# Design Review: A Nanobody Against a DUF1398 Family Protein

The most distinctive residue of this site is a phenylalanine that sits exposed on a strand, with a lysine as its immediate neighbor. Greasy and aromatic on one side, positively charged on the other, the pair sums up the surface: strands carrying aromatic and aliphatic side chains, edged by lysines and a few acids. The target is a DUF1398 family protein from Enterobacteriaceae, and the binder is a nanobody.

Everything below, structures and outcomes alike, was computed rather than measured: the outcomes are predictions of binding, read from a model's scoring of the interface.

Target sequence: MEFNEMIHGLFQQVRSKSNFFRFLTDLKHNNVSYYIYFVATGNVKIVTKADTYISMKSHRGLIKINAHASSGLAQIAAKRHFTGITEFDQYCQELARAGVFKWVVDIEDETRHYWSKDNTLLHTENFIKPT

Starting binder sequence: QVQLQESGGGLVQPGGSLRLSCAASGRLPSDYSMSWFRQAPGKEREFVAVAEGPGDETFYADSVQGRFTVSRDDAKNTVYLQMNSLKPEDTAVYYCAITLILRGGRIKTYWGQGTQVTVSS

Co-folded model of the target and the binder:
């Protein structure tokens, strides 16, 4: 199985909270440094520690990103999703209304950062449960 | 250090075309985005277009969709903005920007000095 096909398979299966940390472990074992999810298209760009990348094109319909960005709305969208209130499609719709253009998942740091089109940081999450 | 040099701005009549270029010098990783922003007098800077990383991932502001095309020549570390069907409301200083993803989810943005585009009869 080609490396690109294996990585595509991992992303096709990740949308469940119960699988997320296994997904991160698999990405780390495959030398992934970070990935970017583009809210408008559903496309993903994966960057490795060897400074190579994979682009994954989505077949999802386009979502319009609101011109005005809101950190408060981005935080609410993320909280609603990761506490189980919204499914992934609604999460993306709520992020788009919040002006989130992309989010970046850092595999080593286990963080997610949400960015507007003009590269304003709107919200940050750590995957490790706070104590 | 990364330095950006824009070119191709100027005066053009409505309906006309211009092609902007932005050449980057310095060391760049394989993944970086190249973007165009613009700022008209008395207005906030606004996003125009982005070419995300090497390849063909592009996005546009609604106001320019279908009229503007961003492209990259990765061998030259150069991004282009082809502007067709220009309107007076496209008049602005156009800025090139390069954005890098840094450790800790941070980003670094390098800005060009801008090039003036004026669309006027």
């Amino acid at each position: 199985m080609e490396f690109n096909e294996m990585i595509h398979g991992l992303f096709q299966q990740v949308r469940s909270k119960s699988n997320f940390f296994r997904f991160l472990t698999d990405l780390k074992h495959n030398n992934v440094s970070y990935y970017i999810y583009f809210v408008a298209t559903g496309n993903v760009k994966i960057v490795t520690k060897a400074d190579t990348y994979i682009s994954m094109k989505s077949h999802r319909g386009l979502i319009k990103i609101n011109a005005h960005a809101s950190s408060g709305l981005a935080q609410i969208a993320a909280k609603r999703h990761f506490t189980g209130i919204t499914e992934f499609d609604q999460y993306c719709q709520e992020l788009a209304r919040a002006g989130v253009f992309k989010w970046v998942v850092d595999i080593e740091d286990e963080t997610r950062h949400y960015w507007s089109k003009d590269n304003t940081l709107l919200h940050t999450e750590n995957f490790i449960k706070p104590t | 250090q990364v330095q950006l040099q824009e070119s191709g701005g100027g005066l053009v009549q409505p309906g006309g075309s211009l092609r902007l270029s932005c050449a980057a010098s310095g060391r760049l990783p394989s993944d970086y985005s190249m973007s165009w922003f613009r700022q008209a007098p008395g207005k906030e800077r606004e996003f125009v277009a982005v070419a995300e990383g090497p390849g063909d991932e592009t996005f546009y502001a609604d106001s320019v969709q279908g009229r503007f095309t961003v492209s990259r020549d990765d061998a030259k570390n150069t991004v282009y903005l082809q502007m067709n069907s220009l309107k007076p409301e496209d008049t602005a200083v156009y800025y090139c920007a390069i954005t890098l993803i840094l450790r800790g989810g941070r980003i670094k943005t390098y800005w060009g000095q801008g090039t003036q585009v004026t669309v006027s009869s």

Both chains are numbered sequentially, so the binder's numbers do not follow an antibody scheme. The distinctive pair is the target's F101 and K102. In the starting model, F59 in the binder's CDR2 packed on F101, F38 and T41, while E52, also in CDR2, formed a salt bridge with K102. CDR1 sat near the target's D51 and K45, and CDR3 ran along Y34, V104, D109, W115 and N119. This starting design was the first incumbent.

## 1. S30N

S30 lies in the binder's CDR1. Its backbone hydrogen-bonded to the target's D51, and its side chain hydrogen-bonded to both the backbone and the side chain of the same residue. The edit put a larger amide in place of the small hydroxyl.

S30N was predicted to be strongly detrimental to binding relative to the incumbent, which stayed in place. The model did not settle on a reliable placement for N30, so its contacts cannot be read. A likely reason is that the bigger side chain did not fit the tight arrangement serine made around D51.

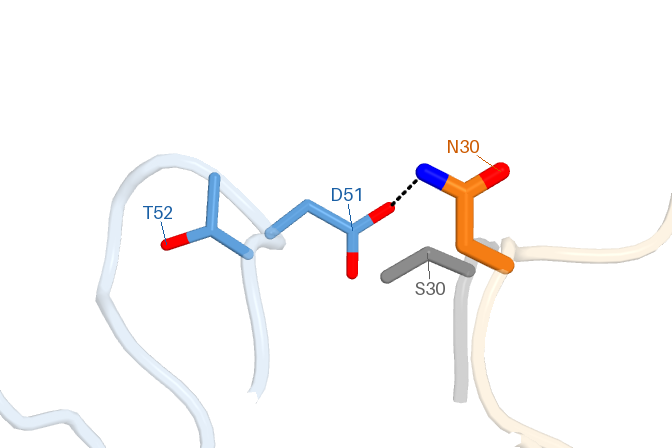
S30N in CDR1, with the old side chain in gray, the new one in orange, and the target's D51 and T52 in blue. Dashes in these pictures mark polar contacts in a single prediction; the description keeps to bonds found in a majority of the models.

## 2. F59Y/I107L

This variant carried two edits. F59, in CDR2, packed on the target's F38, T41 and F101. I107, in CDR3, packed on W115 and N119. The first edit added a hydroxyl to an aromatic ring; the second swapped one aliphatic side chain for another of the same size but different shape.

Placed together in the incumbent, the edits shifted predicted binding favorably and by a large margin, and both were carried forward. Y59 packed on A40, T41 and F101, and L107 kept W115 and N119 while adding K102. The broader reach of L107 may have helped, as may the tyrosine, but this variant could not divide the credit between them.

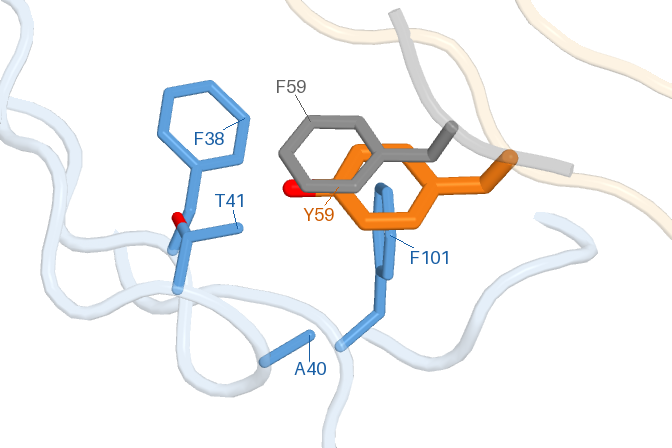
F59Y in CDR2, with the target's F38, A40, T41 and F101.

## 3. G104V

G104 sits in CDR3, where its backbone hydrogen-bonded to the target's D106 and H113. The edit gave this bare position a branched, hydrophobic side chain.

Compared with the incumbent, the predicted outcome for G104V was a heavy loss, and the edit was dropped. V104 of the binder packed on D106 and D109, but both backbone hydrogen bonds were gone. Farther off, E52 lost its backbone hydrogen bond to K45 and L107 no longer packed on K102, while E57 gained a hydrogen bond to T41. The likely reason is bulk: valine needs room that glycine does not, and it offered only a greasy surface to two acids.

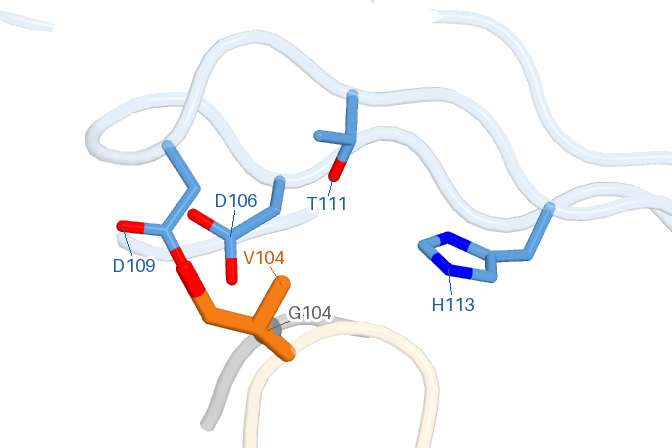
G104V in CDR3, with the target's D106, D109, T111 and H113.

## 4. E52P

E52, in CDR2, packed on the target's F38 and F101, formed a salt bridge with K102, and hydrogen-bonded through its backbone to K45. Proline removed the charge and stiffened the chain.

With E52P, the binder's predicted association with the target seemed to deteriorate, and the incumbent was kept. P52 still packed on F38 and F101, but the salt bridge and the backbone hydrogen bond were both lost. Nearby, E57 gave up its contacts with N43 and packed on T41 instead. The loss of a negative charge facing K102 probably contributed.

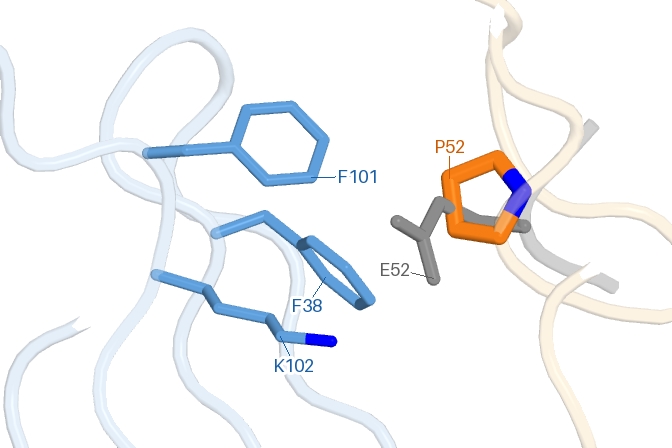
E52P in CDR2, with the target's F38, F101 and K102.

## 5. S30H

This variant returned to S30 in CDR1, which in the incumbent kept its backbone and side-chain hydrogen bonds to D51 and also packed on D51 and Y53. The edit introduced a bulky ring.

Predicted binding after S30H was far worse than that of the incumbent, so S30 remained. H30 held the backbone hydrogen bond to D51 and the packing on D51 and Y53, but the side-chain hydrogen bonds disappeared. G105 picked up a backbone hydrogen bond to W115. The probable cause is the loss of serine's compact polar contacts, which the ring's packing did not replace.

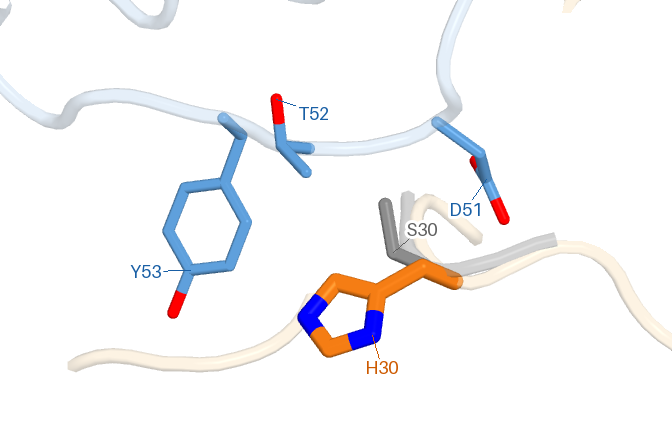
S30H in CDR1, with the target's D51, T52 and Y53.

## 6. E57T

E57, in CDR2, hydrogen-bonded to the target's N43, packed against it, and formed a salt bridge with K57 of the target. Threonine is smaller and uncharged, but still polar.

E57T was predicted to be beneficial for binding relative to the incumbent, and it was carried forward. T57 kept the hydrogen bond to N43 while the salt bridge and the packing were lost. The side chain of Y59 gained a hydrogen bond to the backbone of I65. That new bond may account for part of the gain; the contacts at position 57 itself do not explain it.

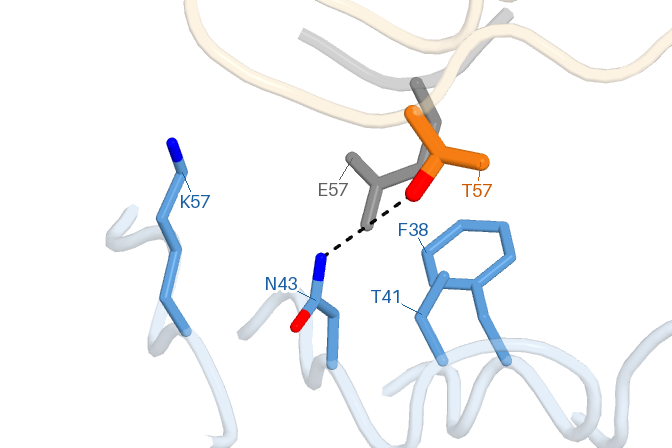
E57T in CDR2, with the target's F38, T41, N43 and K57.

## 7. Y59F

Y59 in CDR2 now packed on the target's A40, I65, F101 and K117, and its side chain hydrogen-bonded to the backbone of I65. The edit removed only the hydroxyl, leaving the aromatic ring.

Placed in the incumbent, Y59F shifted predicted binding unfavorably, and the tyrosine was retained. F59 still packed on A40 and F101, but the contacts with I65 and K117 were lost, the hydrogen bond among them. Since the two side chains differ only by the hydroxyl, its polar contact was probably worth having here.

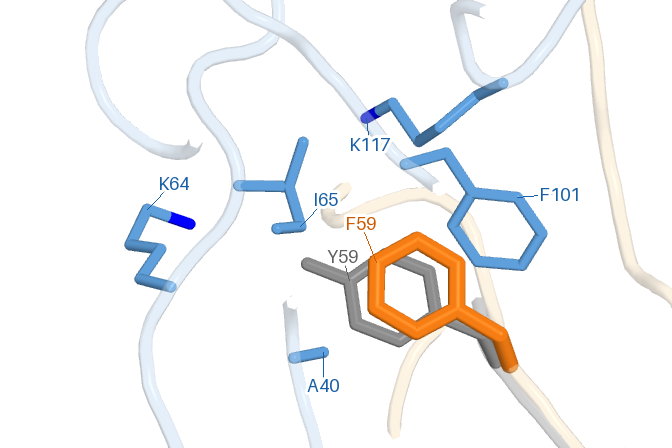
Y59F in CDR2, with the target's A40, K64, I65, F101 and K117.

## 8. D31V

D31, in CDR1, hydrogen-bonded to the target's Y34, formed a salt bridge with K45, and packed on Y34, K45 and V47. Valine exchanged that charge for a compact hydrophobic side chain.

Against the incumbent, the predicted outcome for D31V was a gain, and the edit was carried forward. V31 packed on K45, V47 and Y53, without the hydrogen bond or the salt bridge. P54 gained a backbone hydrogen bond to K45. It appears that a hydrophobic side chain suited the patch around V47 and Y53 well enough to outweigh the lost charge pairing.

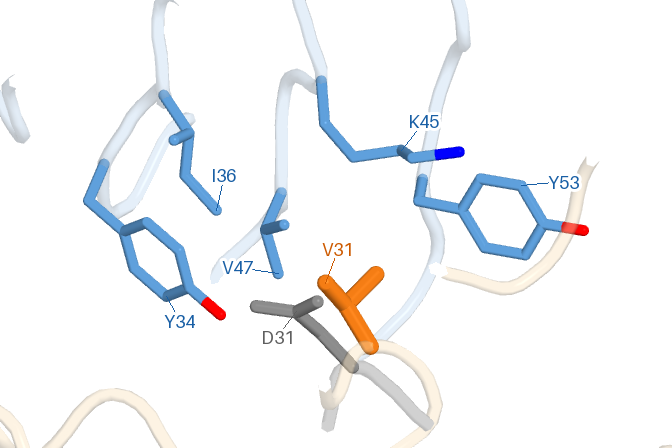
D31V in CDR1, with the target's Y34, I36, K45, V47 and Y53.

## 9. P29R

P29, in CDR1 next to S30, made only marginal contact with the target's D51. The edit replaced a rigid, neutral residue with a long, positively charged one.

With P29R, the predicted association with the target seemed to deteriorate sharply, and the incumbent held its place. No trustworthy placement emerged for R29. Charge alone would not have foretold this, since arginine and D51 carry opposite charges, and the contacts leave the result unexplained. A disturbance to neighboring S30 is possible but was not shown.

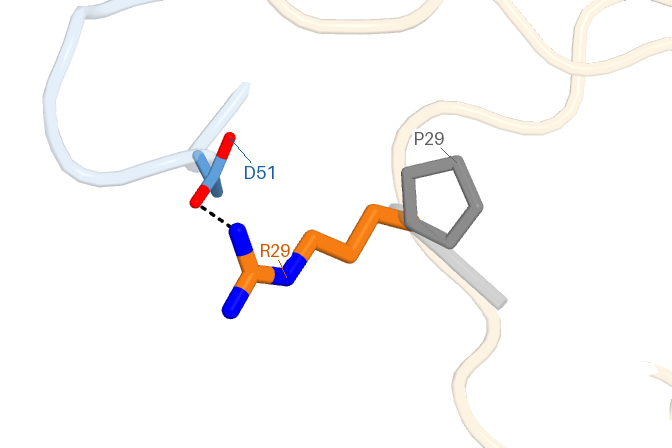
P29R in CDR1, with the target's D51.

## 10. I101R

I101, in CDR3, packed on the target's Y34, I36 and V104, a hydrophobic group on the strands. The edit set a long, charged side chain among them.

Predicted binding after I101R was much worse than that of the incumbent, and isoleucine stayed. R101 had no placement the model could support, so there are no new contacts to weigh. The likely reason is plain: a positive charge is poorly matched to a patch formed by an aromatic and two aliphatic residues.

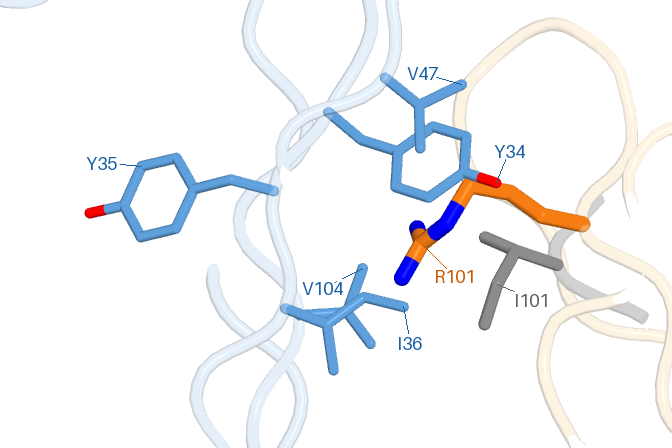
I101R in CDR3, laid onto the earlier design's pose, with the target's Y34, Y35, I36, V47 and V104.

## 11. E52L

E52 in CDR2 still packed on the target's F38 and F101 and formed its salt bridge with K102. Leucine, unlike proline, removed the charge without stiffening the backbone.

E52L was predicted to be detrimental to binding relative to the incumbent, and it was not adopted. L52 kept the packing on F38 and F101 but lost the salt bridge. Around it, G55 gained a backbone hydrogen bond to K57 and D56 a salt bridge with K45, while T57 lost its hydrogen bond to N43. The missing charge opposite K102 is again a reasonable explanation.

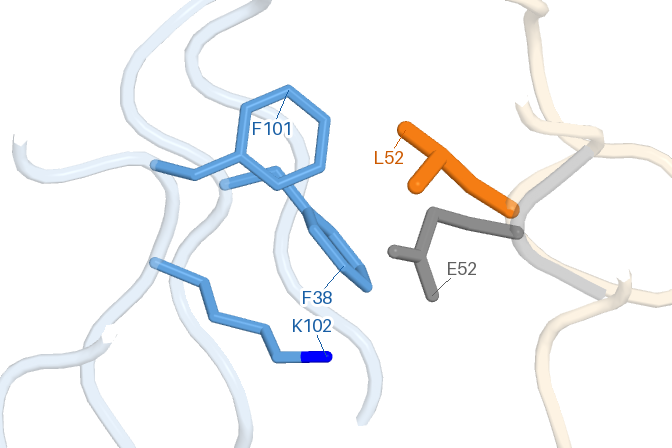
E52L in CDR2, with the target's F38, F101 and K102.

## 12. R106L

R106, in CDR3, packed on the target's H113 and W115 and made no recorded hydrogen bond or salt bridge. The edit removed its charge and shortened the side chain.

Placed in the incumbent, R106L left predicted binding about where it was, and the edit was not carried forward. L106 packed on the same two residues. The arginine's charge had no visible partner to lose, which fits the flat result.

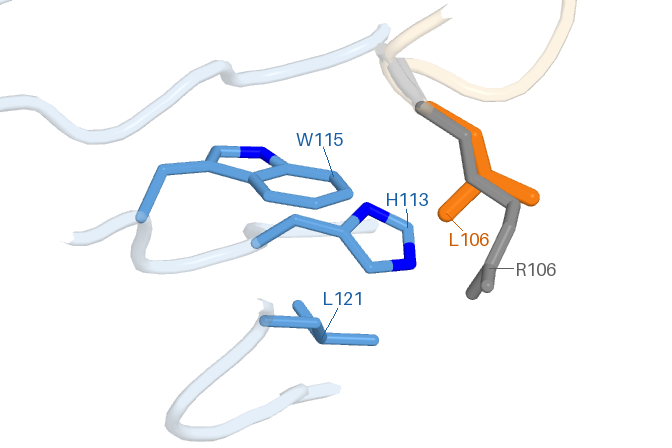
R106L in CDR3, with the target's H113, W115 and L121.

## 13. P54R

P54, in CDR2, packed on the target's Y53 and hydrogen-bonded through its backbone to K45. The edit introduced a long, positively charged side chain.

Compared with the incumbent, the predicted outcome for P54R was a wash, and proline was kept. R54 still packed on Y53 but lost the backbone hydrogen bond. Neighboring D56 exchanged its salt bridge with K57 for one with K45, hydrogen-bonded to S55, and packed on K57. Those new contacts may have offset the loss.

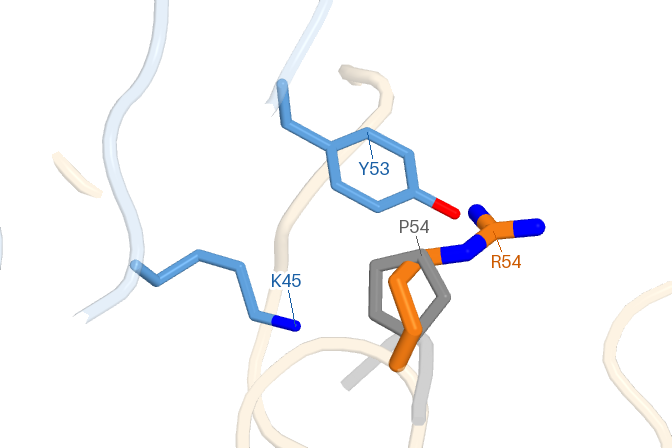
P54R in CDR2, with the target's K45 and Y53.

## 14. P54G/R106L

This variant paired two edits: P54G in CDR2, at the position contacting Y53 and K45, and R106L in CDR3, at the position packing on H113 and W115. Glycine stripped away the side chain at 54.

With both edits, the predicted association with the target seemed to hold, and neither was carried forward. G54 made only slight contact with K45, and L106 kept H113 and W115. G53 supplied a backbone hydrogen bond to K45, while D56 traded its salt bridge with K57 for one with K45 and hydrogen-bonded to S55. Replacement contacts from these neighbors probably balanced what was lost at 54.

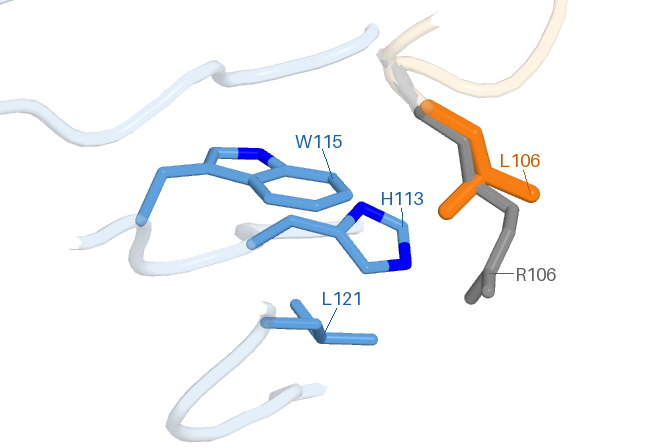
R106L from the P54G/R106L variant, with the target's H113, W115 and L121.

## 15. V50F

V50, in CDR2, packed on the target's F101. The edit enlarged it to an aromatic side chain.

Predicted binding after V50F was on par with that of the incumbent, which remained unchanged. F50 packed on both F38 and F101, and Y59 added L62. In exchange, E52 lost its packing on F101 and its salt bridge with K102. More aromatic contact probably offset the lost charge pairing.

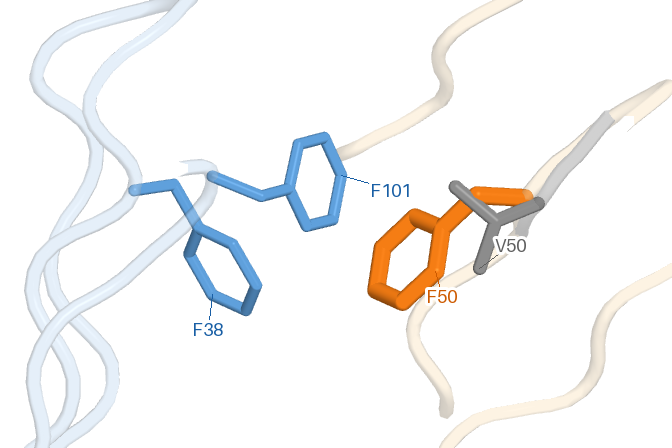
V50F in CDR2, with the target's F38 and F101.

## 16. G105R

G105, in CDR3, hydrogen-bonded through its backbone to the target's D106. The edit added a long, charged side chain.

G105R was predicted to be neutral for binding relative to the incumbent, and it was not carried forward. R105 lost that hydrogen bond and only grazed H113 and W115, while T99 began to pack on N119. The contacts do not clearly explain why the loss cost so little.

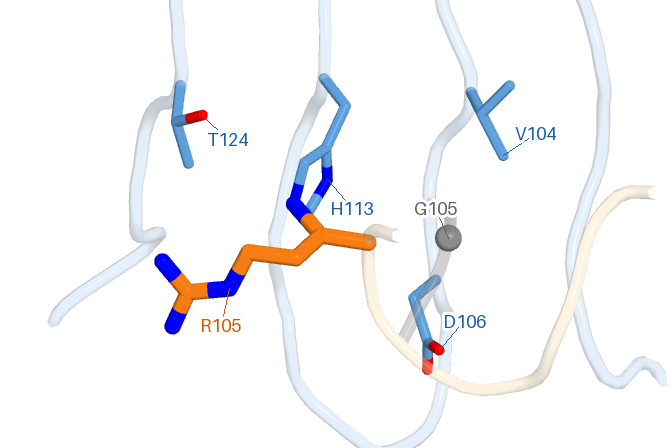
G105R in CDR3, with the target's V104, D106, H113 and T124.

## 17. T57L

T57, in CDR2, hydrogen-bonded to the target's N43. The edit replaced its polar side chain with a larger hydrophobic one.

Placed in the incumbent, T57L left predicted binding essentially unmoved, and threonine stayed. L57 packed on F38, T41 and F101 instead of bonding to N43. D56 took up a hydrogen bond to N43 and packed on F38, and G55 gained a backbone hydrogen bond to K57. Hydrophobic packing probably made up for the lost polar contact.

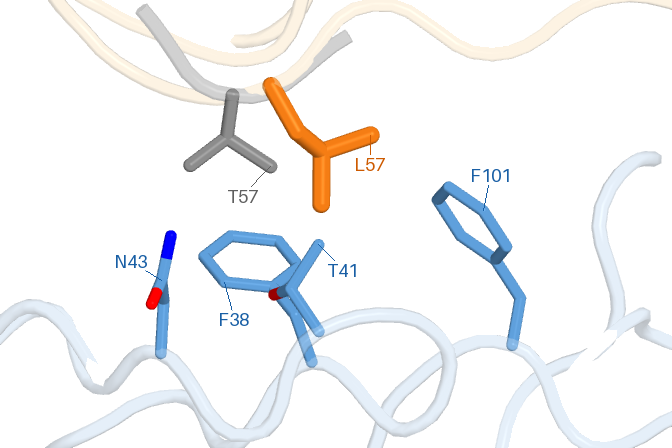
T57L in CDR2, with the target's F38, T41, N43 and F101.

## The final design

The overall best was the starting design with D31V/E57T/F59Y/I107L, predicted to bind far better than the start.

Final binder sequence: QVQLQESGGGLVQPGGSLRLSCAASGRLPSVYSMSWFRQAPGKEREFVAVAEGPGDTTYYADSVQGRFTVSRDDAKNTVYLQMNSLKPEDTAVYYCAITLILRGGRLKTYWGQGTQVTVSS

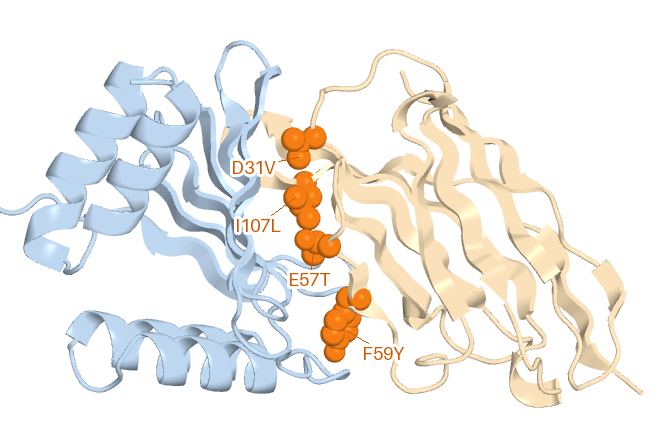
The whole final complex, with the target in pale blue, the binder in pale orange, and the side chains that differ from the start as orange spheres.

## What this target wants from a binder

The predictions favor a small polar residue at binder position 30, where serine met D51 and both larger replacements fared far worse. Beside it, at 31, they favor a compact hydrophobic side chain against V47 and Y53 over an acid paired with K45. Position 29 did not tolerate arginine, for reasons the contacts leave open.

Around F101, the predictions favor tyrosine at 59: removing its hydroxyl cost predicted binding. They also favor an acid at 52 facing K102, since both uncharged replacements did worse, although V50F held level even with that salt bridge gone. At 57, threonine improved on glutamate and leucine matched threonine, so a negative charge there seems unnecessary.

In CDR3, position 101 calls for a hydrophobic side chain against Y34, I36 and V104, and arginine is best avoided. Glycine is favored at 104, where valine cost both backbone hydrogen bonds. Leucine at 107 is a sensible choice, but it arrived together with F59Y and was never tested alone.

Positions 50, 54, 105 and 106 looked more forgiving, at least toward the edits modelled here. They offer room to change other properties of the binder, while positions 30, 101 and 104 are the ones to leave alone.